Biochemist: The target is small ribosomal subunit protein uS17 from Katanobacteria: MAKQITGTILSKSGEHTVTVGVDVMKIHPRYKKRYTRVTKYHVHDFSGTSQVGDVVTIIETRPISKTKKWIIVEKT

The starting antibody Fv, numbered sequentially along each chain, is: VH: EVQLVESGGGLVQPGGSLRLSCAASGYISGLSLVHWVRQAPGKGLEWIGGIVPYYGTTIFSPKFKGRFTISADTSKNTAYLQMNSLRAEDTAVYYCARGGKGTPMAYWGQGTLVTVSS VL: DIQMTQSPSSLSASVGDRVTITCRASSSSSNIIVHWYQQKPGKAPKLLIYSNNKLQSGVPSRFSGSRSGTDFTLTISSLQPEDFATYYCQQQFFLYTFGQGTKVEIK

Predicted complex (target, then binder):
């Protein structure tokens, strides 16, 4: 069973390599104010057609490379 | 144009098993997700899970994990939903669906009815 | 997973009315996106709005979608006879979850 998440393409470092960001809201323990942290994923784009700003669904798979174990499976 | 056709529904006794098929016509990418969704009579839509056919990678709603499995045969452009230990509450119309270009579940089959009764 | 609480469960309206249907997500993540579907009896669901506010091809412009915080809204600006149906929201962030549905009936 694979992990799945949806995020936004933040950057493109190669024809088939993108970084996808997922925002996580956190609460500062002392000031009790909300802030956002971005978790980044190294993602393989088999199509090579994805653009920065695209909203994509990624699924964890067996490693494509040492740092790339996520693939794009839907774009919206 | 992509068309999806579900088949394999029918009457089955509680505790039984059934395999549904989702056959696609036209070109489909084995790298994009195929979804299974069900709807009990008079009830809402319920997402079951999905598969990336080329990799065989599956995702599931926690509710269905363990009883249902999803597989695919890319040479036949077909995905499967294997349902085991069926119960009366599994009575529903079962749909497959997949995204279009830049859209989520834009293509749906007509559904296949599964009836689980004693 | 993320729960989608859809309201109202049903409503009665007249042709020409403005109709608003809301889904509330159980999580405040900014990455939650919501899609909206129409379903008529005996038919498969039909995609209307995707990614919160994008209109699917072939869908009339009287349909629109919006988001405010954890509330996602489908609006029909002037209800037509063919719009009497059941509407579902569906989130796409962690897994996929449908709301319970809203039946729109003739008054």
């Amino acid at each position: 069973m694979a992990k799945q998440i949806t995020g936004t393409i933040l950057s493109k470092s190669g024809e088939h390599t993108v970084t996808v960001g997922v925002d996580v809201m956190k609460i500062h323990p002392r000031y009790k104010k909300r802030y956002t942290r971005v978790t980044k994923y190294h993602v393989h784009d088999f199509s090579g057609t994805s653009q920065v700003g695209d909203v994509v669904t990624i699924i964890e798979t067996r490693p494509i490379s040492k740092t790339k174990k996520w693939i794009i499976v839907e774009k919206t | 144009e992509v068309q999806l056709v579900e088949s394999g529904g029918g009457l089955v006794q509680p505790g039984g098993s059934l395999r549904l098929s989702c056959a696609a016509s036209g070109y489909i990418s084995g790298l994009s997700l195929v979804h299974w969704v069900r709807q009990a009579p008079g009830k809402g839509l319920e997402w079951i899970g999905g598969i990336v056919p080329y990799y065989g990678t599956t995702i599931f709603s926690p509710k269905f994990k363990g009883r249902f499995t999803i597989s695919a045969d890319t040479s036949k452009n077909t995905a499967y939903l294997q349902m085991n230990s069926l119960r009366a509450e599994d009575t529903a119309v079962y749909y497959c669906a997949r995204g279009g270009k830049g859209t989520p579940m834009a293509y749906w089959g007509q559904g296949t009815l599964v009836t689980v009764s004693s | 997973d993320i729960q989608m609480t859809q309201s109202p469960s049903s409503l009665s309206a007249s042709v020409g009315d403005r109709v608003t249907i809301t889904c509330r997500a159980s999580s405040s993540s900014s990455n939650i996106i919501v899609h909206w579907y129409q379903q008529k009896p005996g038919k498969a669901p039909k995609l209307l709005i995707y990614s919160n506010n994008k209109l699917q091809s072939g869908v009339p412009s009287r349909f629109s979608g919006s988001r405010s915080g954890t509330d996602f809204t489908l609006t029909i600006s002037s209800l037509q006879p063919e719009d009497f149906a059941t509407y579902y929201c569906q989130q796409q962030f962690f897994l996929y979850t449908f709301g319970q549905g809203t039946k729109v009936e003739i008054k």

Structural biologist: Every structure and binding outcome here is predicted from a model of the interface rather than measured.

Biochemist: What happens with heavy Pro104Ser and light Ser29Arg?

Structural biologist: The pair is predicted to impair binding relative to the starting design, which remains our reference. Neither version has a reliable placement on the target, so contacts cannot explain the difference.

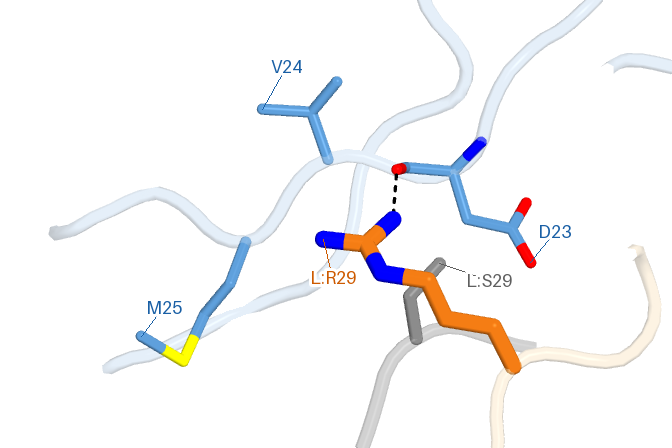
Light Ser29Arg near target Asp23, Val24 and Met25, with the old side chain gray, the new one orange and target residues blue. The close-ups each come from a single predicted structure, whose polar contacts are dashed; some don't hold up in repeat predictions, and the text doesn't count them.

Biochemist: And light Ser29Thr with light Phe93Leu?

Structural biologist: This candidate underperforms in silico. It adds a methyl group in CDR-L1 and removes a ring in CDR-L3, but how it sits on the target remains uncertain.

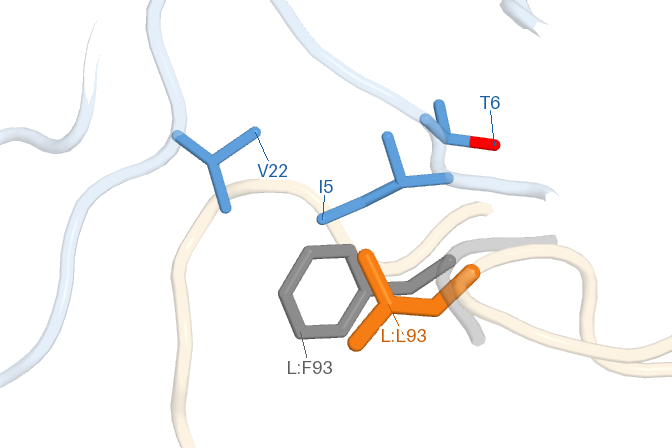
Light Phe93Leu with target Ile5, Thr6 and Val22.

Biochemist: What about light Asn31Asp and light Phe93Val?

Structural biologist: Predicted affinity decreases. A negative charge and a smaller hydrophobic side chain arrive together, with no trustworthy complex to separate their effects.

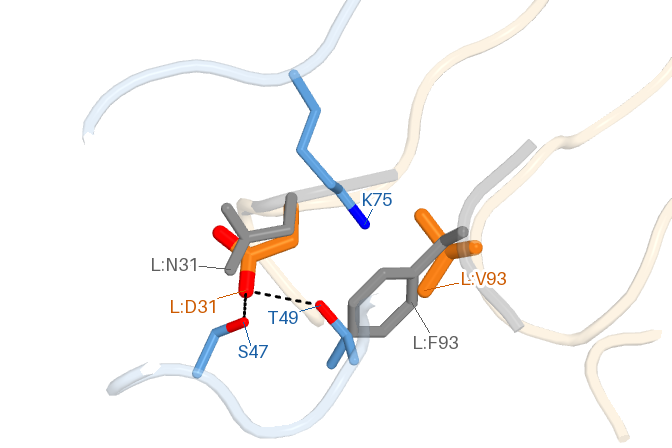
Light Phe93Val and Asn31Asp with target Ser47, Thr49 and Lys75, the old binder laid onto the new pose.

Biochemist: How do heavy Val52Thr and light Leu95Ser fare?

Structural biologist: They are expected to hurt. Both replace hydrophobic side chains with hydroxyl-bearing ones, but the binding mode is still unresolved, so the cause is unclear.

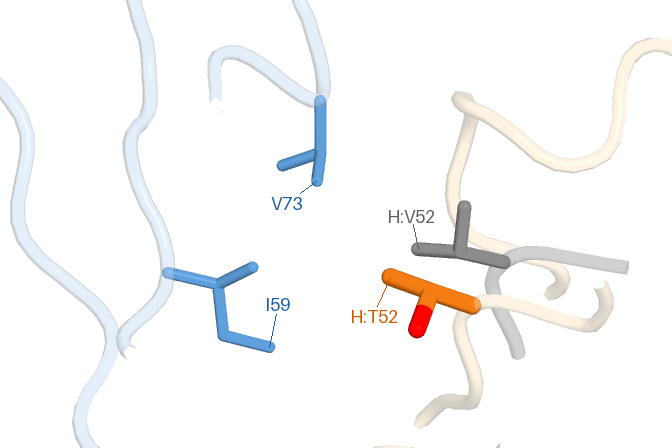
Heavy Val52Thr with target Ile59 and Val73.

Biochemist: What comes of heavy Tyr55Phe with light Gln92Asn?

Structural biologist: They are predicted to improve binding greatly, and this candidate becomes the reference. A well-defined complex now appears. In CDR-H2, heavy Phe55 nestles among target Phe46, Thr61, Arg62, Ile64 and Ile71, while its backbone hydrogen-bonds to Arg62. In CDR-L3, light Asn92 hydrogen-bonds to target Thr57 and, through its backbone, to Gln4 and Thr6. Dropping the hydroxyl may suit that largely hydrophobic site, and the shorter amide may fit better against the target's strands, but neither mutation can be credited alone.

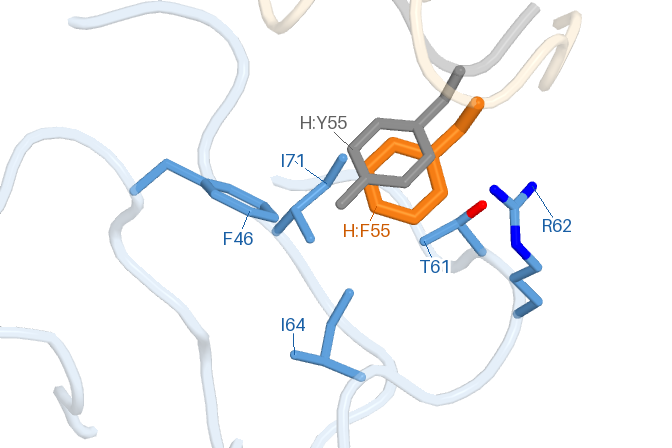
Heavy Tyr55Phe with target Phe46, Thr61, Arg62, Ile64 and Ile71.

Biochemist: From there, what about light Ile33Phe and light Phe93Thr?

Structural biologist: They are predicted to diminish binding. Light Phe33 keeps the contact with target Val55 and adds Thr6. Light Thr93 retains the backbone hydrogen bond to target Thr6, but loses the ring's packing against Ile5, Thr6 and Val22. Light Phe94 picks up Ile5, while light Asn31 loses its bond to the target Asp23 backbone. Threonine is probably too small to cover this hydrophobic patch.

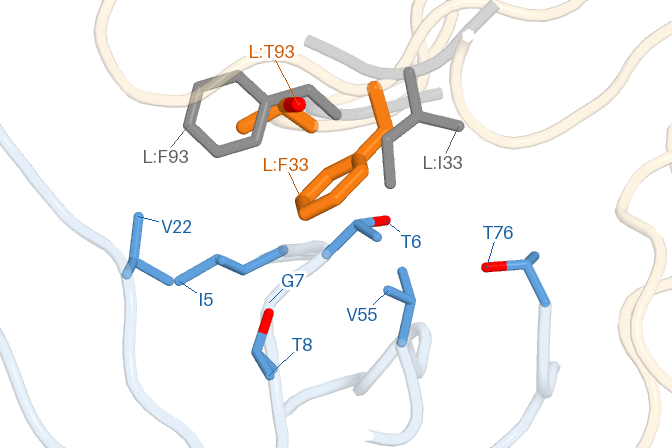
Light Phe93Thr and Ile33Phe with target Ile5, Thr6, Val22 and Val55.

Biochemist: And light Asn92Thr with light Phe93Tyr?

Structural biologist: Predicted affinity decreases sharply. The complex becomes uncertain, so neither light Asn92's hydrogen bonds nor light Phe93's packing has a dependable replacement. Threonine's branching could distort the loop, or tyrosine's hydroxyl could sit poorly beside target Ile5 and Val22.

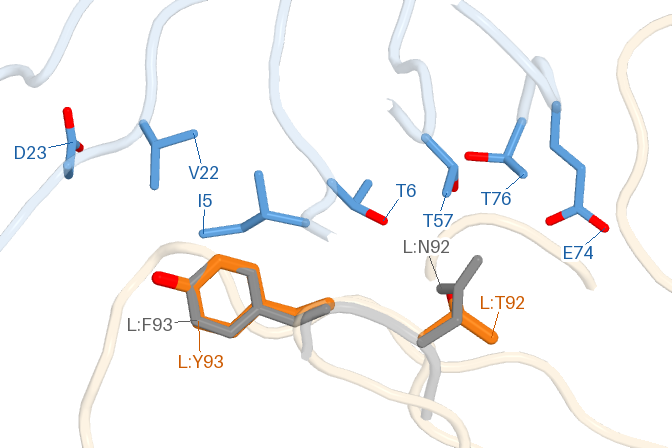
Light Phe93Tyr and Asn92Thr with target Ile5, Thr6, Val22 and Thr57.

Biochemist: What do light Lys54Tyr and light Phe93Ala do?

Structural biologist: This candidate underperforms badly in silico, with no reliable placement. Light Lys54, in CDR-L2, only grazes target Thr76 in the reference, whereas light Phe93 covers Ile5 and Val22. Losing that ring is the likelier cause, though the mutations are not separated.

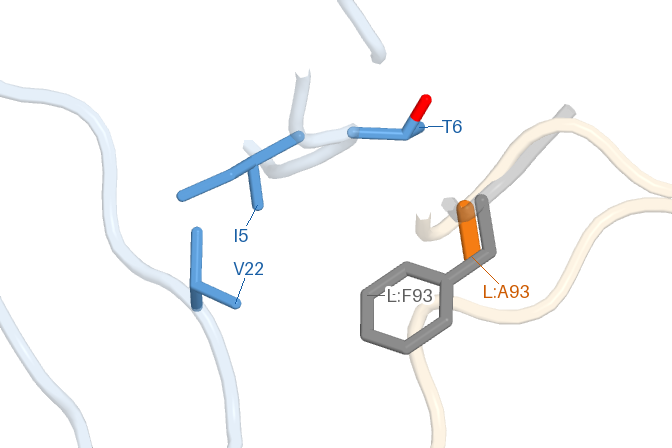
Light Phe93Ala with target Ile5, Thr6 and Val22.

Biochemist: How about light Ile33Tyr and light Tyr96Leu?

Structural biologist: They are expected to hurt. Light Tyr33 rests against target Val55, as isoleucine does. Light Leu96, however, cannot make tyrosine's hydrogen bond to target Glu74 and only brushes Gln4, which may explain the decline. Elsewhere, heavy Val52 replaces heavy Leu33 against target Ile59, and light Asn31 gains a hydrogen bond to target Thr8.

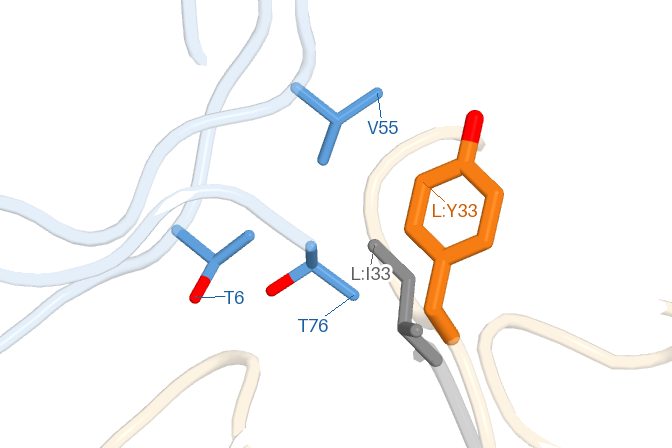
Light Ile33Tyr with target Thr6, Val55 and Thr76.

Biochemist: What follows from heavy Leu31Tyr and heavy Lys101Gln?

Structural biologist: They are predicted to boost binding, and both enter the reference. In CDR-H1, heavy Tyr31 meets target Phe46 as leucine does, perhaps more favorably as ring against ring. Heavy position 101 makes no lasting contact either way, though shedding a positive charge might help against a lysine-rich target. Heavy Leu33 gains a backbone hydrogen bond with target Val73, while light Tyr96 loses its packing against Gln4. Which mutation matters more is unresolved.

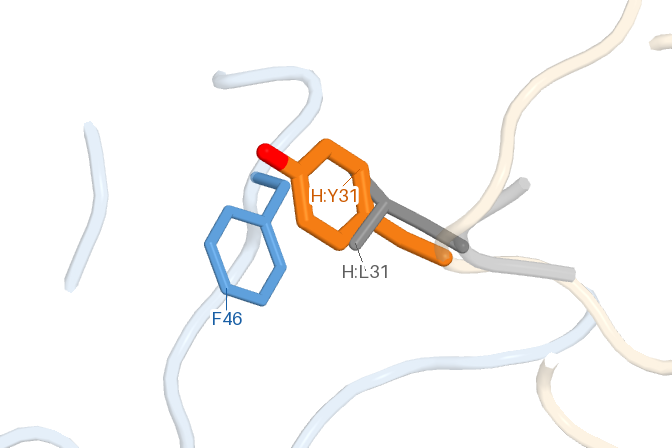
Heavy Leu31Tyr with target Phe46.

Biochemist: And heavy Ser32Arg with light His35Asp?

Structural biologist: The pair is predicted to impair binding. Heavy Arg32 lies against target Val73 more fully than serine, but light Asp35 gives up histidine's contact with target Thr76. Light Ser51 also loses its hydrogen bond to the Thr76 backbone, and light Asn92 its bonds to target Gln4 and Thr57. A short, negative side chain may support the end of the target chain poorly.

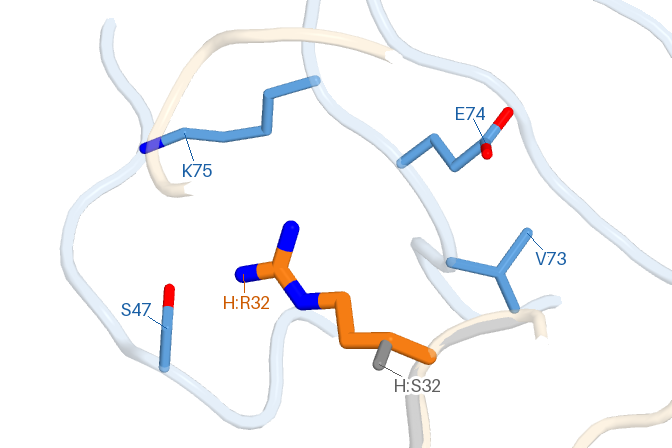
Heavy Ser32Arg with target Ser47, Val73, Glu74 and Lys75.

Biochemist: What about heavy Thr58Lys and light Tyr96Ala?

Structural biologist: They are expected to hurt severely, and the model no longer settles on a complex. In the reference, heavy Thr58 pairs backbone to backbone with target Ala2, and light Tyr96 contacts and hydrogen-bonds to target Glu74. Lysine could in principle keep a backbone bond, but alanine cannot replace tyrosine's hydroxyl or bulk.

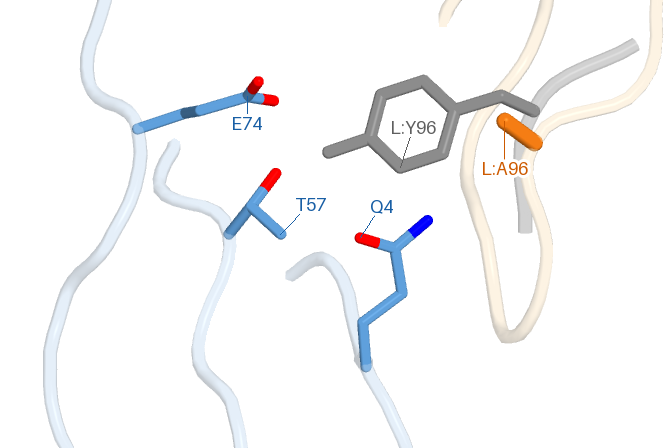
Light Tyr96Ala with target Gln4, Thr57 and Glu74.

Biochemist: How do heavy Leu33Ala and light Tyr50Phe compare?

Structural biologist: Predicted affinity decreases steeply, and the placement becomes unreliable. Heavy Leu33 lies across target Ile59, Val73 and Glu74 in the reference, so alanine probably leaves a gap. Light Tyr50, a framework residue touching target Thr76, loses only its hydroxyl, though that could contribute.

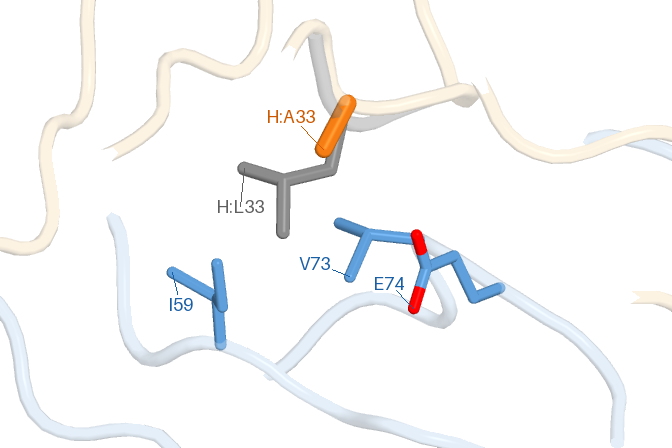
Heavy Leu33Ala with target Ile59, Val73 and Glu74, the variant laid onto the earlier design's pose.

Biochemist: And heavy Leu33Gln with light Tyr96Asn?

Structural biologist: They are predicted to diminish binding greatly. Heavy Gln33 still touches target Ile59 and hydrogen-bonds to Gln4, but loses Val73 and Glu74. Light Asn96 also loses Glu74 and only skims Gln4. Despite some new packing elsewhere, hydrogen bonds vanish from heavy His35 to target Glu74, heavy Thr58 to Ala2, and light Leu95 to Gln4. These amides seem unable to replace leucine's hydrophobic surface and tyrosine's reach.

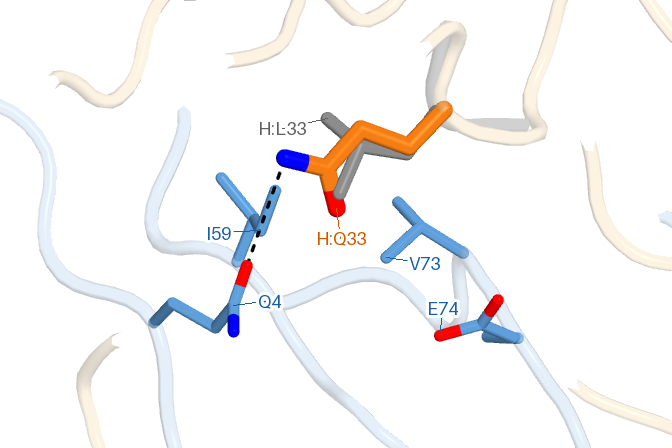
Heavy Leu33Gln with target Gln4, Ile59, Val73 and Glu74.

Biochemist: What happens with heavy Gly102Ser and light Ser30Ile?

Structural biologist: This candidate outperforms the reference in silico and replaces it. In CDR-H3, heavy Ser102 only grazes target Lys75 and Thr76, like glycine. Light Ile30 turns a glancing contact with target Asp23 into real packing, plausibly through its larger surface. Light Ser51 and Lys54 gain hydrogen bonds to target Thr76, and light Tyr96 regains Gln4. Either mutation could be behind this closer fit.

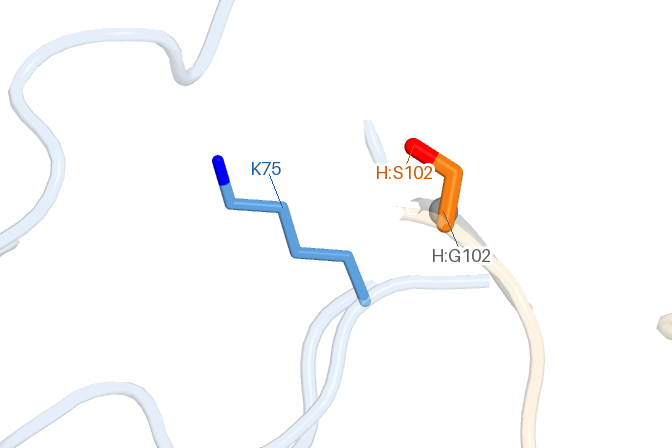
Heavy Gly102Ser with target Lys75.

Biochemist: What about light Ile33Phe paired with light Phe94Ile?

Structural biologist: Predicted affinity is essentially unchanged, so the reference stays. Light Phe33 keeps target Val55, and light Ile94 trades a faint contact with Gln4 for packing against Ile5. Light Ser51 loses its bond to the target Thr76 backbone. Phe33 seems tolerable, which suggests that light Phe93Thr was the costly partner earlier.

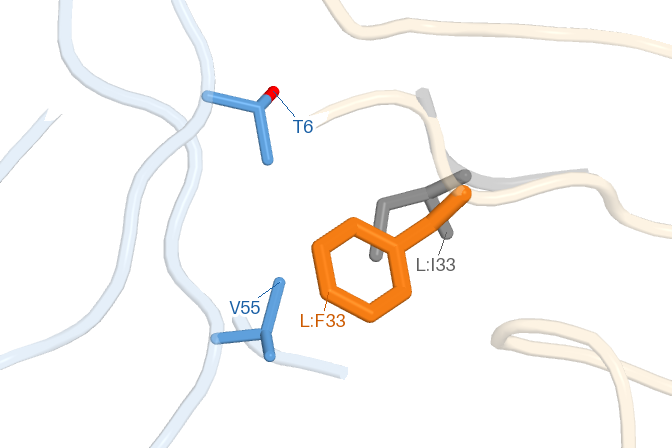
Light Ile33Phe with target Thr6 and Val55.

Biochemist: And heavy Val52Leu with light Asn31Tyr?

Structural biologist: They are predicted to impair binding heavily, leaving no dependable complex. In the reference, heavy Val52 touches target Val73, while light Asn31 lies against target Asp23 and hydrogen-bonds to its backbone. Both replacements are bigger and may crowd these sites, and tyrosine also lacks the amide.

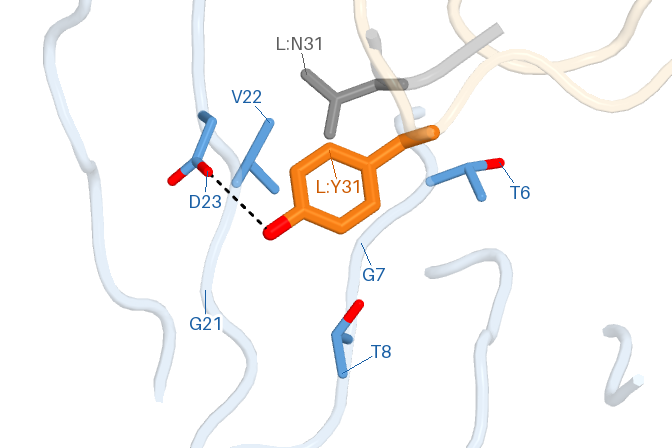
Light Asn31Tyr with target Thr6, Thr8, Val22 and Asp23.

Biochemist: How do heavy Gly30Ser and heavy Thr103Gly fare?

Structural biologist: They perform about the same in silico, and are not kept. Heavy position 30 makes no steady contact either way. Heavy Gly103 preserves the backbone hydrogen bond with target Lys75, which needs no side chain. Target Thr76 loses its contacts with heavy Pro104 and light Ser51 but gains a hydrogen bond from light Asn92, perhaps in compensation.

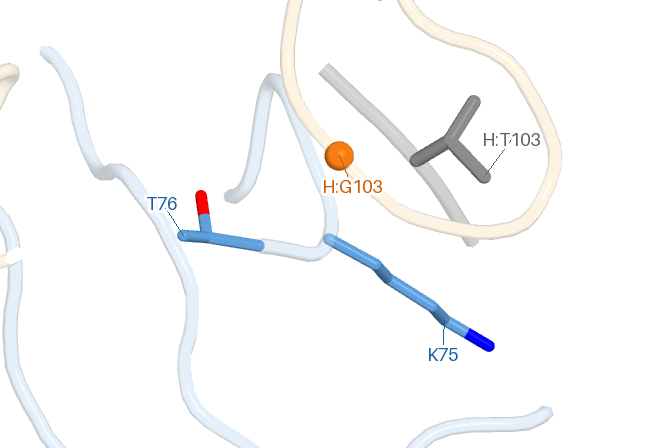
Heavy Thr103Gly with target Lys75 and Thr76.

Biochemist: Which design comes out best overall?

Structural biologist: The one carrying heavy Leu31Tyr, Tyr55Phe, Lys101Gln and Gly102Ser, with light Ser30Ile and Gln92Asn. It is predicted to bind far better than the start, with a confidently modelled interface.

Its sequence is: VH: EVQLVESGGGLVQPGGSLRLSCAASGYISGYSLVHWVRQAPGKGLEWIGGIVPYFGTTIFSPKFKGRFTISADTSKNTAYLQMNSLRAEDTAVYYCARGGQSTPMAYWGQGTLVTVSS VL: DIQMTQSPSSLSASVGDRVTITCRASSSSINIIVHWYQQKPGKAPKLLIYSNNKLQSGVPSRFSGSRSGTDFTLTISSLQPEDFATYYCQQNFFLYTFGQGTKVEIK

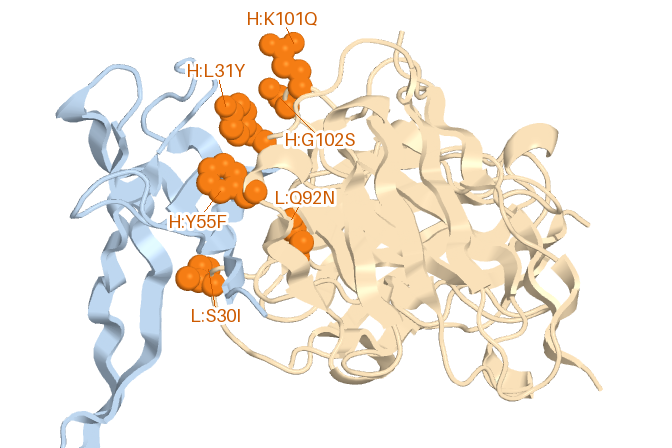
The whole final complex, with the target pale blue, the binder pale orange and side chains that differ from the start as orange spheres.

Biochemist: So what does this target want from a binder?

Structural biologist: The predictions favor hydrophobic cover for three patches: heavy Phe55 and Tyr31 around target Phe46, heavy Leu33 and compact Val52 at target Val73, and light Phe93 over target Ile5 and Val22. They also favor polar groups with the right reach: light Asn92 to target Thr57, light Tyr96 and heavy His35 to Glu74, and light Asn31 to the Asp23 backbone, with light Ile30 alongside. Backbone bonds from CDR-L3, heavy Thr58 and heavy Thr103 secure both ends of the target chain.

Because the mutations come in pairs, individual preferences are inferences. Light 33 and 94 and heavy 30 and 103 appear to allow some change. The predictions argue against shrinking light Phe93 or Tyr96, making heavy Leu33 small or polar, placing an acid at light 35, and enlarging heavy Val52 and light Asn31 together.